# Reading mutations in a nanobody against FlbD

How can one binder suit a surface that mixes oily side chains, charged groups and exposed backbone? Covering nonpolar groups is generally favorable, whereas polar groups stripped of water need new partners. The target here, a bacterial flagellar FlbD family protein, poses that problem to a 125-residue nanobody. All structures and binding outcomes below come from computation, not measurement.

Target sequence: MIKVTRLNGEGFYVNSDLIEFIEETPDTVLSLTTSKKIVVKEDVAEIIRRIIDFRRLIAQGPRREGGESGQEAEAGDLADH

Starting nanobody: QVQLQESGGGLVQAGGSLRLSCAASGRIIFILDMGWFRQAPGKEREFVATINGLDDATYYTDSVKGRFTISRDNAKNTVYLQMNSLKPDDTAVYYCAAELIESRGSIVYLFVNYWGQGTQVTVSS

Structure prediction before any mutation:
């Protein structure tokens, strides 16, 4: 989850994994995989920074058990072939 | 749009070494993950190694640990696979793959996955 700000100044959290693309013309519009669109005050660079920071934070967590090979940390999406 | 280009494959004797390269080109904002998969004849594509763009953490499948080393050069958007002590079982087509953030005009696309065309590695006994 990342925190974003509506144009009226109200803050809320969005699941960044659901963001498909971002438009900047002239407002920042988050287009979700659910077809919802959210207009936010933050510029595109700040949204990208918050997404990367959140991904970095969760990458430090323990790996999930399951059918994965090896005992090292999860190889991310690229290993899910 | 982004393209991945592998190079460095070829024929090598068992016990030898090869260095694969994969260069990503296009309007790339950030590479989240980049790595290598391989597919031997009659087998499913399998994970080999990745390097995480967030913290440079590396991950390897068990059969290549201690023999293969993944690294990257961010200035060139390029990942390398140094393959040492090669075995005939390492014979496969090696594919580069990446998850990244890209721009197309005023639109930023998130979590886009790309694959290269593959490079053949053949290890003879």

Numbering is sequential along each chain, with no antibody scheme. The starting design is the first running best, and each variant is made from the running best and compared with it.

## 1. A97L and V108K

Do A97L and V108K weaken the interaction? Yes, the predicted interaction weakens, and neither is kept.

In the binder's CDR3, V108 pairs its backbone with target I22 and rests against target V44 and I48, while A97 has no steady contact. The variant cannot be placed confidently on the target. A charge in that nonpolar patch is a plausible cause, though A97L may contribute.

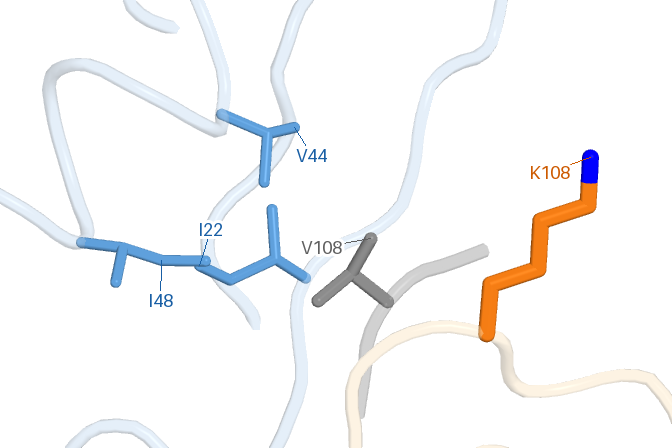
Binder V108K near target I22, V44 and I48, with the old side chain gray, the new one orange and target residues blue. These views use one predicted model apiece and draw its polar contacts as dashes; the text follows the consensus of the predictions, so the two can differ.

## 2. L54W

Is L54W an upgrade over the running best? No, it is predicted to be a sideways move, so leucine stays.

L54 in CDR2 lies against target R55 and R56. Tryptophan keeps both and reaches target A59, but binder V108 loses touch with target V44. The extra bulk brings no evident net benefit.

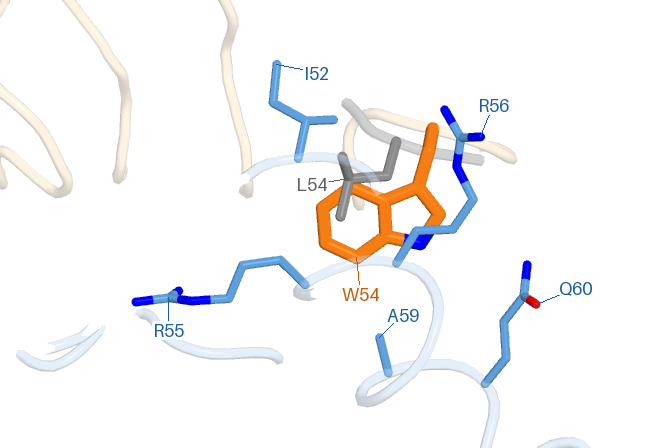
Binder L54W with target I52, R55, R56, A59 and Q60.

## 3. L110G

How is binding affected by L110G? Negatively, in the prediction, and the mutation is dropped.

L110 in CDR3 nestles among target I19, I22 and I51 and forms a backbone hydrogen bond with target E20. With glycine, no reliable complex emerges. Removing the side chain probably uncovers this hydrophobic patch and loosens the loop.

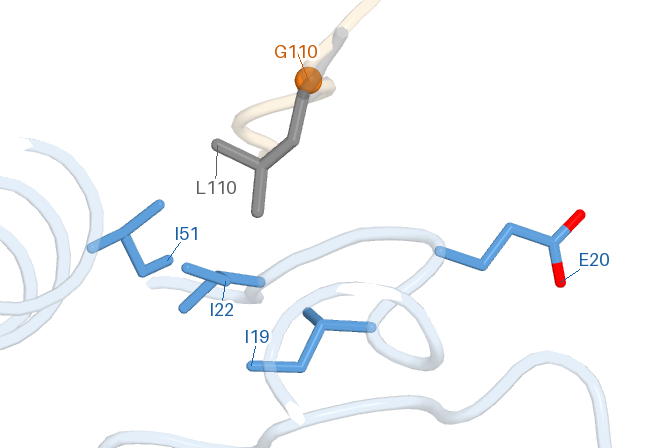
Binder L110G with target I19, E20, I22 and I51.

## 4. T50W and L110K

Is T50W with L110K affinity-enhancing, affinity-reducing or neutral? Strongly affinity-reducing, as modelled, so neither is kept.

T50 in CDR2 only grazes target A75 and L78, and the variant's placement is uncertain. Tryptophan may crowd that helix, while lysine brings charge to the isoleucines that binder L110 covers. Their effects cannot be separated.

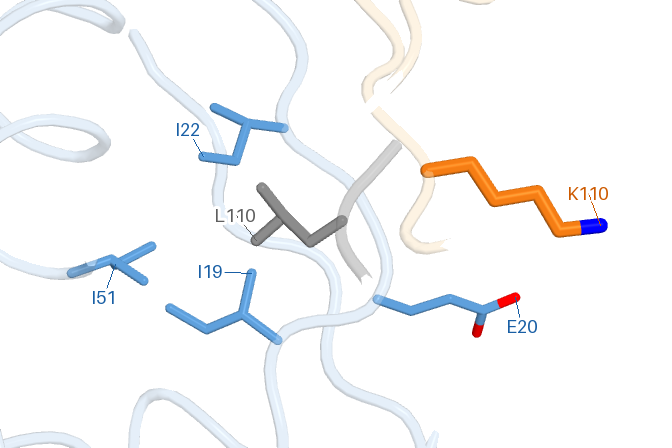
Binder L110K, laid onto the earlier design's pose, with target I19, E20, I22 and I51.

## 5. F30E and L110Q

Will F30E and L110Q let the binder engage more strongly? No, it is expected to engage far less strongly, and both are discarded.

F30 in CDR1 leans on target I52, so both mutations put polar groups where hydrophobic side chains meet isoleucines. That likely explains the loss, although there is no dependable structure to inspect.

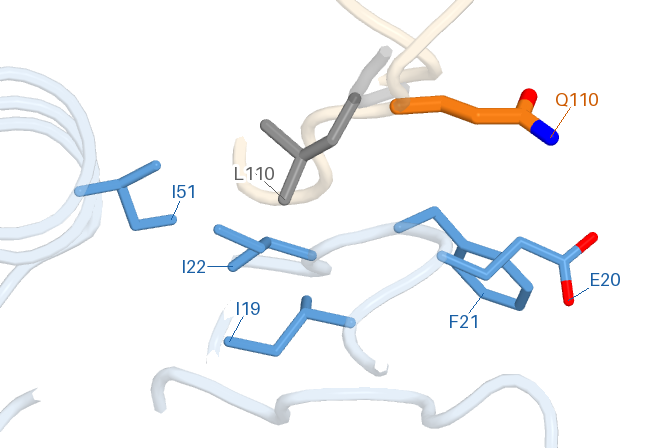
Binder L110Q, laid onto the earlier design's pose, with target I19, F21, I22 and I51.

## 6. E99K and S103R

Do E99K and S103R improve affinity? Yes, predicted affinity improves greatly, and both enter the running best.

In CDR3, S103 has no steady contact, whereas R103 forms a salt bridge with target E24. Binder S106 also gains a backbone hydrogen bond to E24. Binder E99 brushes target R55 and L78, while K99 has no stable partner here. The links to E24 suggest an explanation, but either mutation could help by adding positive charge near an acidic target.

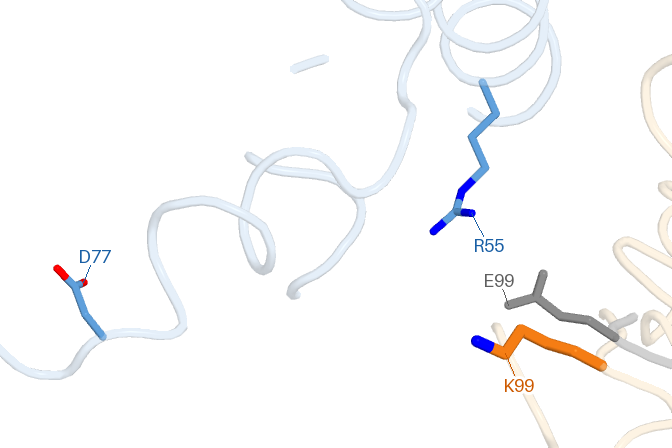
Binder E99K with target R55 and D77.

## 7. L110Y and F111Y

Do L110Y and F111Y weaken the interaction? Yes, the computed interaction is far weaker, and the running best stands.

Beforehand, binder L110 touches target I19 and I22, and its neighbor F111 touches target I51 and R55. The new contacts cannot be assigned with confidence. Tyrosine adds bulk and a hydroxyl at each position, which may fit poorly here.

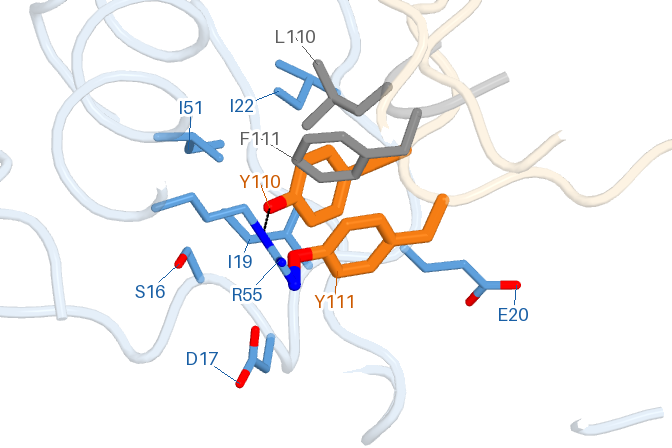
Binder L110Y and F111Y with target I19, I22, I51 and R55.

## 8. S106R

Is S106R an upgrade over the running best? Yes, it is a predicted upgrade and is carried forward.

Both side chains leave this CDR3 position's backbone bond to target E24 intact. Elsewhere, binder L54 gains a backbone hydrogen bond to target R56. Arginine makes no new salt bridge, so longer-range attraction to the acidic strand is only a possible explanation.

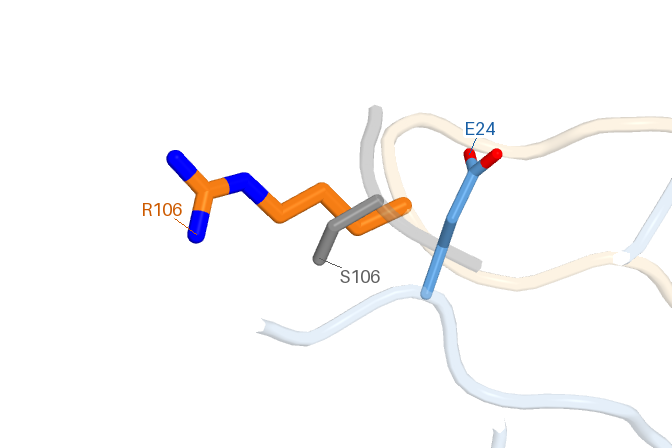
Binder S106R with target E24.

## 9. F111D and N113Y

How is binding affected by F111D and N113Y? Positively, as modelled, and both join the running best.

Binder F111 lies against target I51 and R55, whereas D111 forms a salt bridge with R55. Also in CDR3, N113 only skims target L78 and H81, whereas Y113 settles against both and against target D77, to which it hydrogen-bonds. Binder L110 loses contact with target I22. Either mutation, or both, could supply the gain.

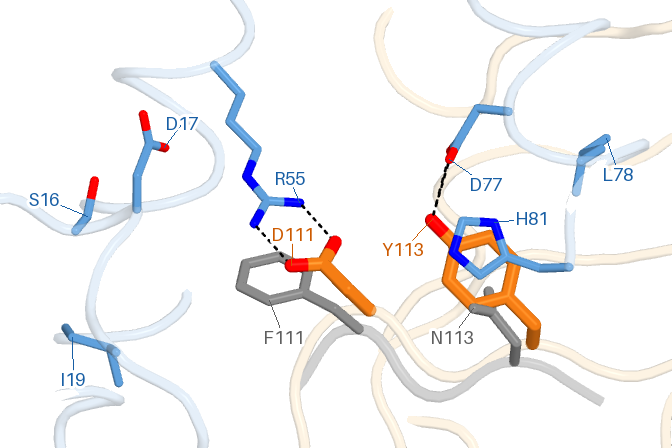
Binder N113Y and F111D with target R55, D77, L78 and H81.

## 10. V108I and Y113D

Is V108I with Y113D affinity-enhancing, affinity-reducing or neutral? Sharply affinity-reducing, by prediction, so both are dropped.

No trustworthy arrangement is found. Aspartate removes the binder's ring from target D77, L78 and H81 and probably repels D77. Isoleucine might also crowd target V44 and I48, where valine fits.

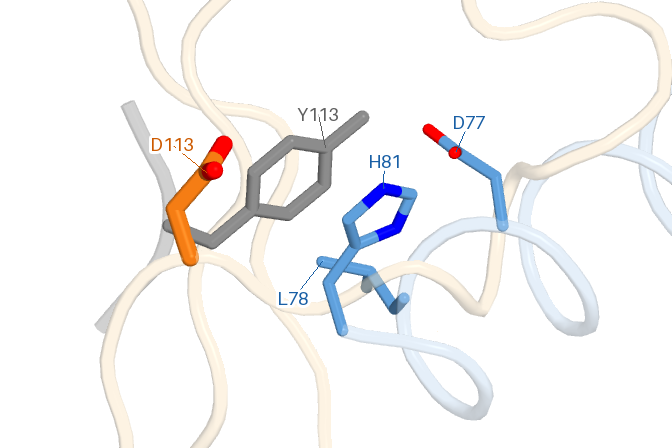
Binder Y113D, laid onto the earlier design's pose, with target D77, L78 and H81.

## 11. R103N

Will R103N let the binder engage more strongly? No, predicted engagement is far weaker, and arginine stays.

Short, neutral asparagine cannot reproduce the salt bridge to target E24, and the binder's position becomes uncertain. This lone mutation shows that position 103 matters, probably through charge and reach.

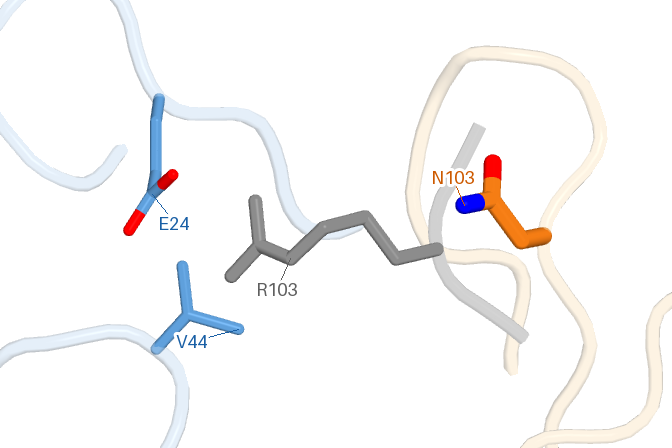
Binder R103N with target E24 and V44.

## 12. I29V and D33E

Do I29V and D33E improve affinity? No, computed affinity is steady, and neither CDR1 mutation is adopted.

Valine preserves isoleucine's contact with target I48. Binder D33 touches target L78 but sits near like-charged E74; glutamate touches target G76 and L78 and hydrogen-bonds to the backbone of D77 and L78. Other contacts shift, and binder N52 and W115 lose hydrogen bonds, so gains and losses may cancel.

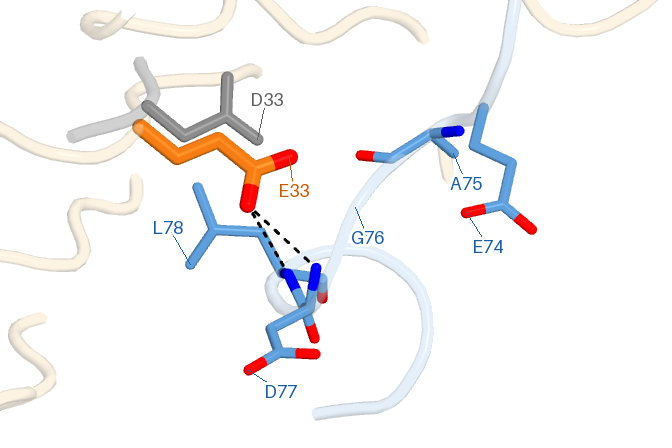
Binder D33E with target E74, G76, D77 and L78.

## 13. Y59N and V108A

Do Y59N and V108A weaken the interaction? No, the modelled interaction is essentially unaffected, and the running best is unchanged.

Y59 in CDR2 spans target E68, Q71, E72 and A75, while asparagine reaches only Q71. Binder A108 gives up target V44 and I48 but retains its backbone bond to I22. The lost packing may be dispensable, or offset as binder F30 and R106 settle against target R56 and E24, respectively.

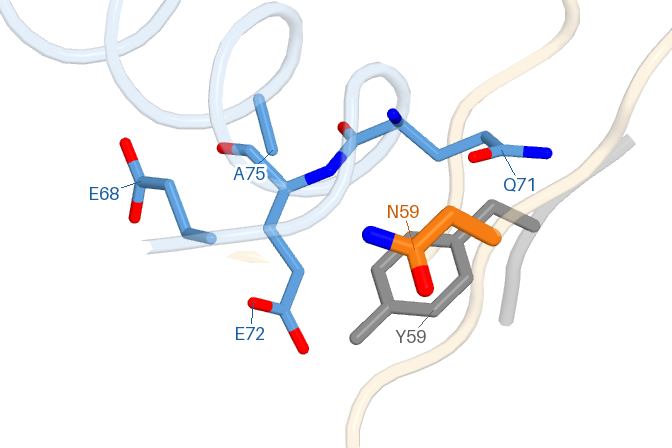
Binder Y59N with target E68, Q71, E72 and A75.

## 14. I101L and R103K

Is I101L with R103K an upgrade? No, the prediction is a sideways move, and neither is retained.

I101 in CDR3 rests on target I52, while leucine only brushes I48 and I52. Binder K103 meets target E24 lightly, without arginine's salt bridge, and binder R106 adds packing there. Compared with R103N, this suggests that positive charge matters more than that particular bridge.

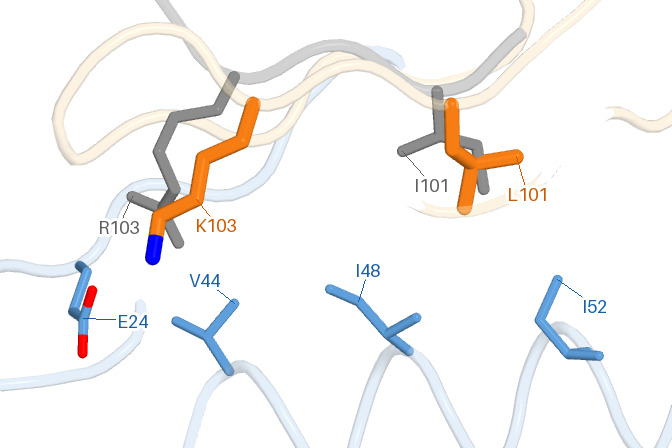
Binder I101L and R103K with target E24, V44, I48 and I52.

## 15. D111E and Y113S

How is binding affected by D111E and Y113S? Negatively, as computed, so both are set aside.

The longer glutamate keeps the charge but loses the salt bridge to target R55. Serine touches target H81 but gives up D77 and L78, and binder W115 loses its hydrogen bond to H81. Packing gained by binder F30 and L110 apparently does not compensate.

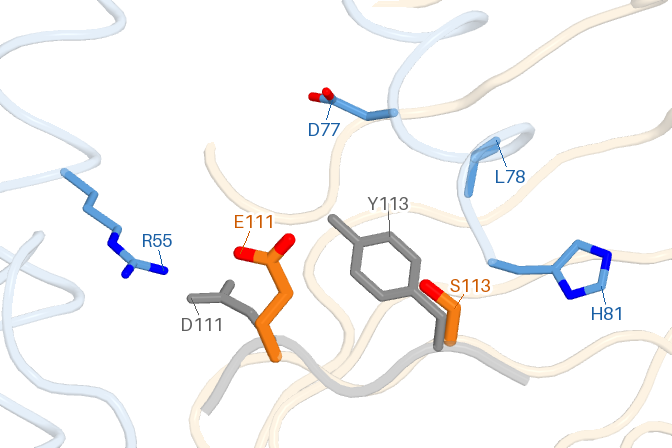
Binder Y113S and D111E with target R55, D77, L78 and H81.

## 16. K99E and R106S

Is K99E with R106S affinity-enhancing, affinity-reducing or neutral? Strongly affinity-reducing, in the prediction, and neither is kept.

In the running best, binder K99 forms a salt bridge with target D77, despite lying near target R55. Glutamate instead places like charge beside D77, and binder Y113 loses its hold on that residue. Binder S106 keeps the backbone bond to target E24 but undoes the favorable mutation of variant 8, so both reversals probably contribute.

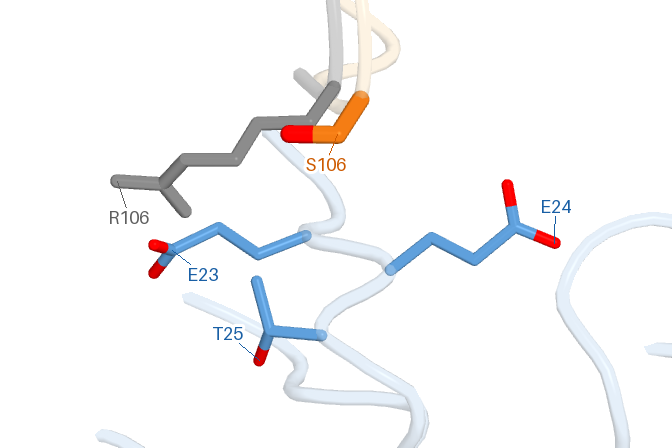
Binder R106S with target E23, E24 and T25.

## What this target wants

The best design overall is variant 9, carrying E99K, S103R, S106R, F111D and N113Y. It is predicted to bind far better than the start, with a confidently modelled interface.

Final sequence: QVQLQESGGGLVQAGGSLRLSCAASGRIIFILDMGWFRQAPGKEREFVATINGLDDATYYTDSVKGRFTISRDNAKNTVYLQMNSLKPDDTAVYYCAAKLIERRGRIVYLDVYYWGQGTQVTVSS

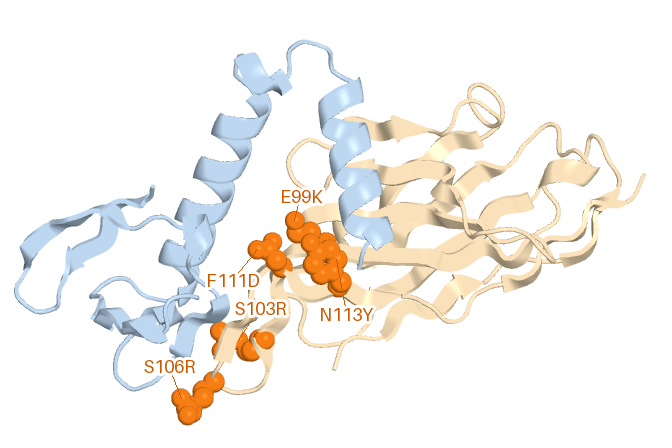
The final complex, with the target pale blue, the binder pale orange and side chains that differ from the start as orange spheres.

The predictions favor a CDR3 whose backbone at 106, 108 and 110 pairs with target E24, I22 and E20. They favor leucine at binder 110 for the hydrophobic patch, positive side chains at 103 and 106 near target E24, and probably lysine at 99 near target D77. Binder D111 and Y113 are favored together, meeting target R55 and the surface around D77 and L78.

Binder positions 29, 33, 54, 59 and 101 tolerate the replacements tried, and 108 accepts alanine in place of valine. The predictions argue against glycine at 110 and asparagine at 103. From paired mutations, and so less certainly, they also discourage polar or bulky residues at 110, charge at 30 or 108, acids at 99 or 113, and loss of the ring at 113.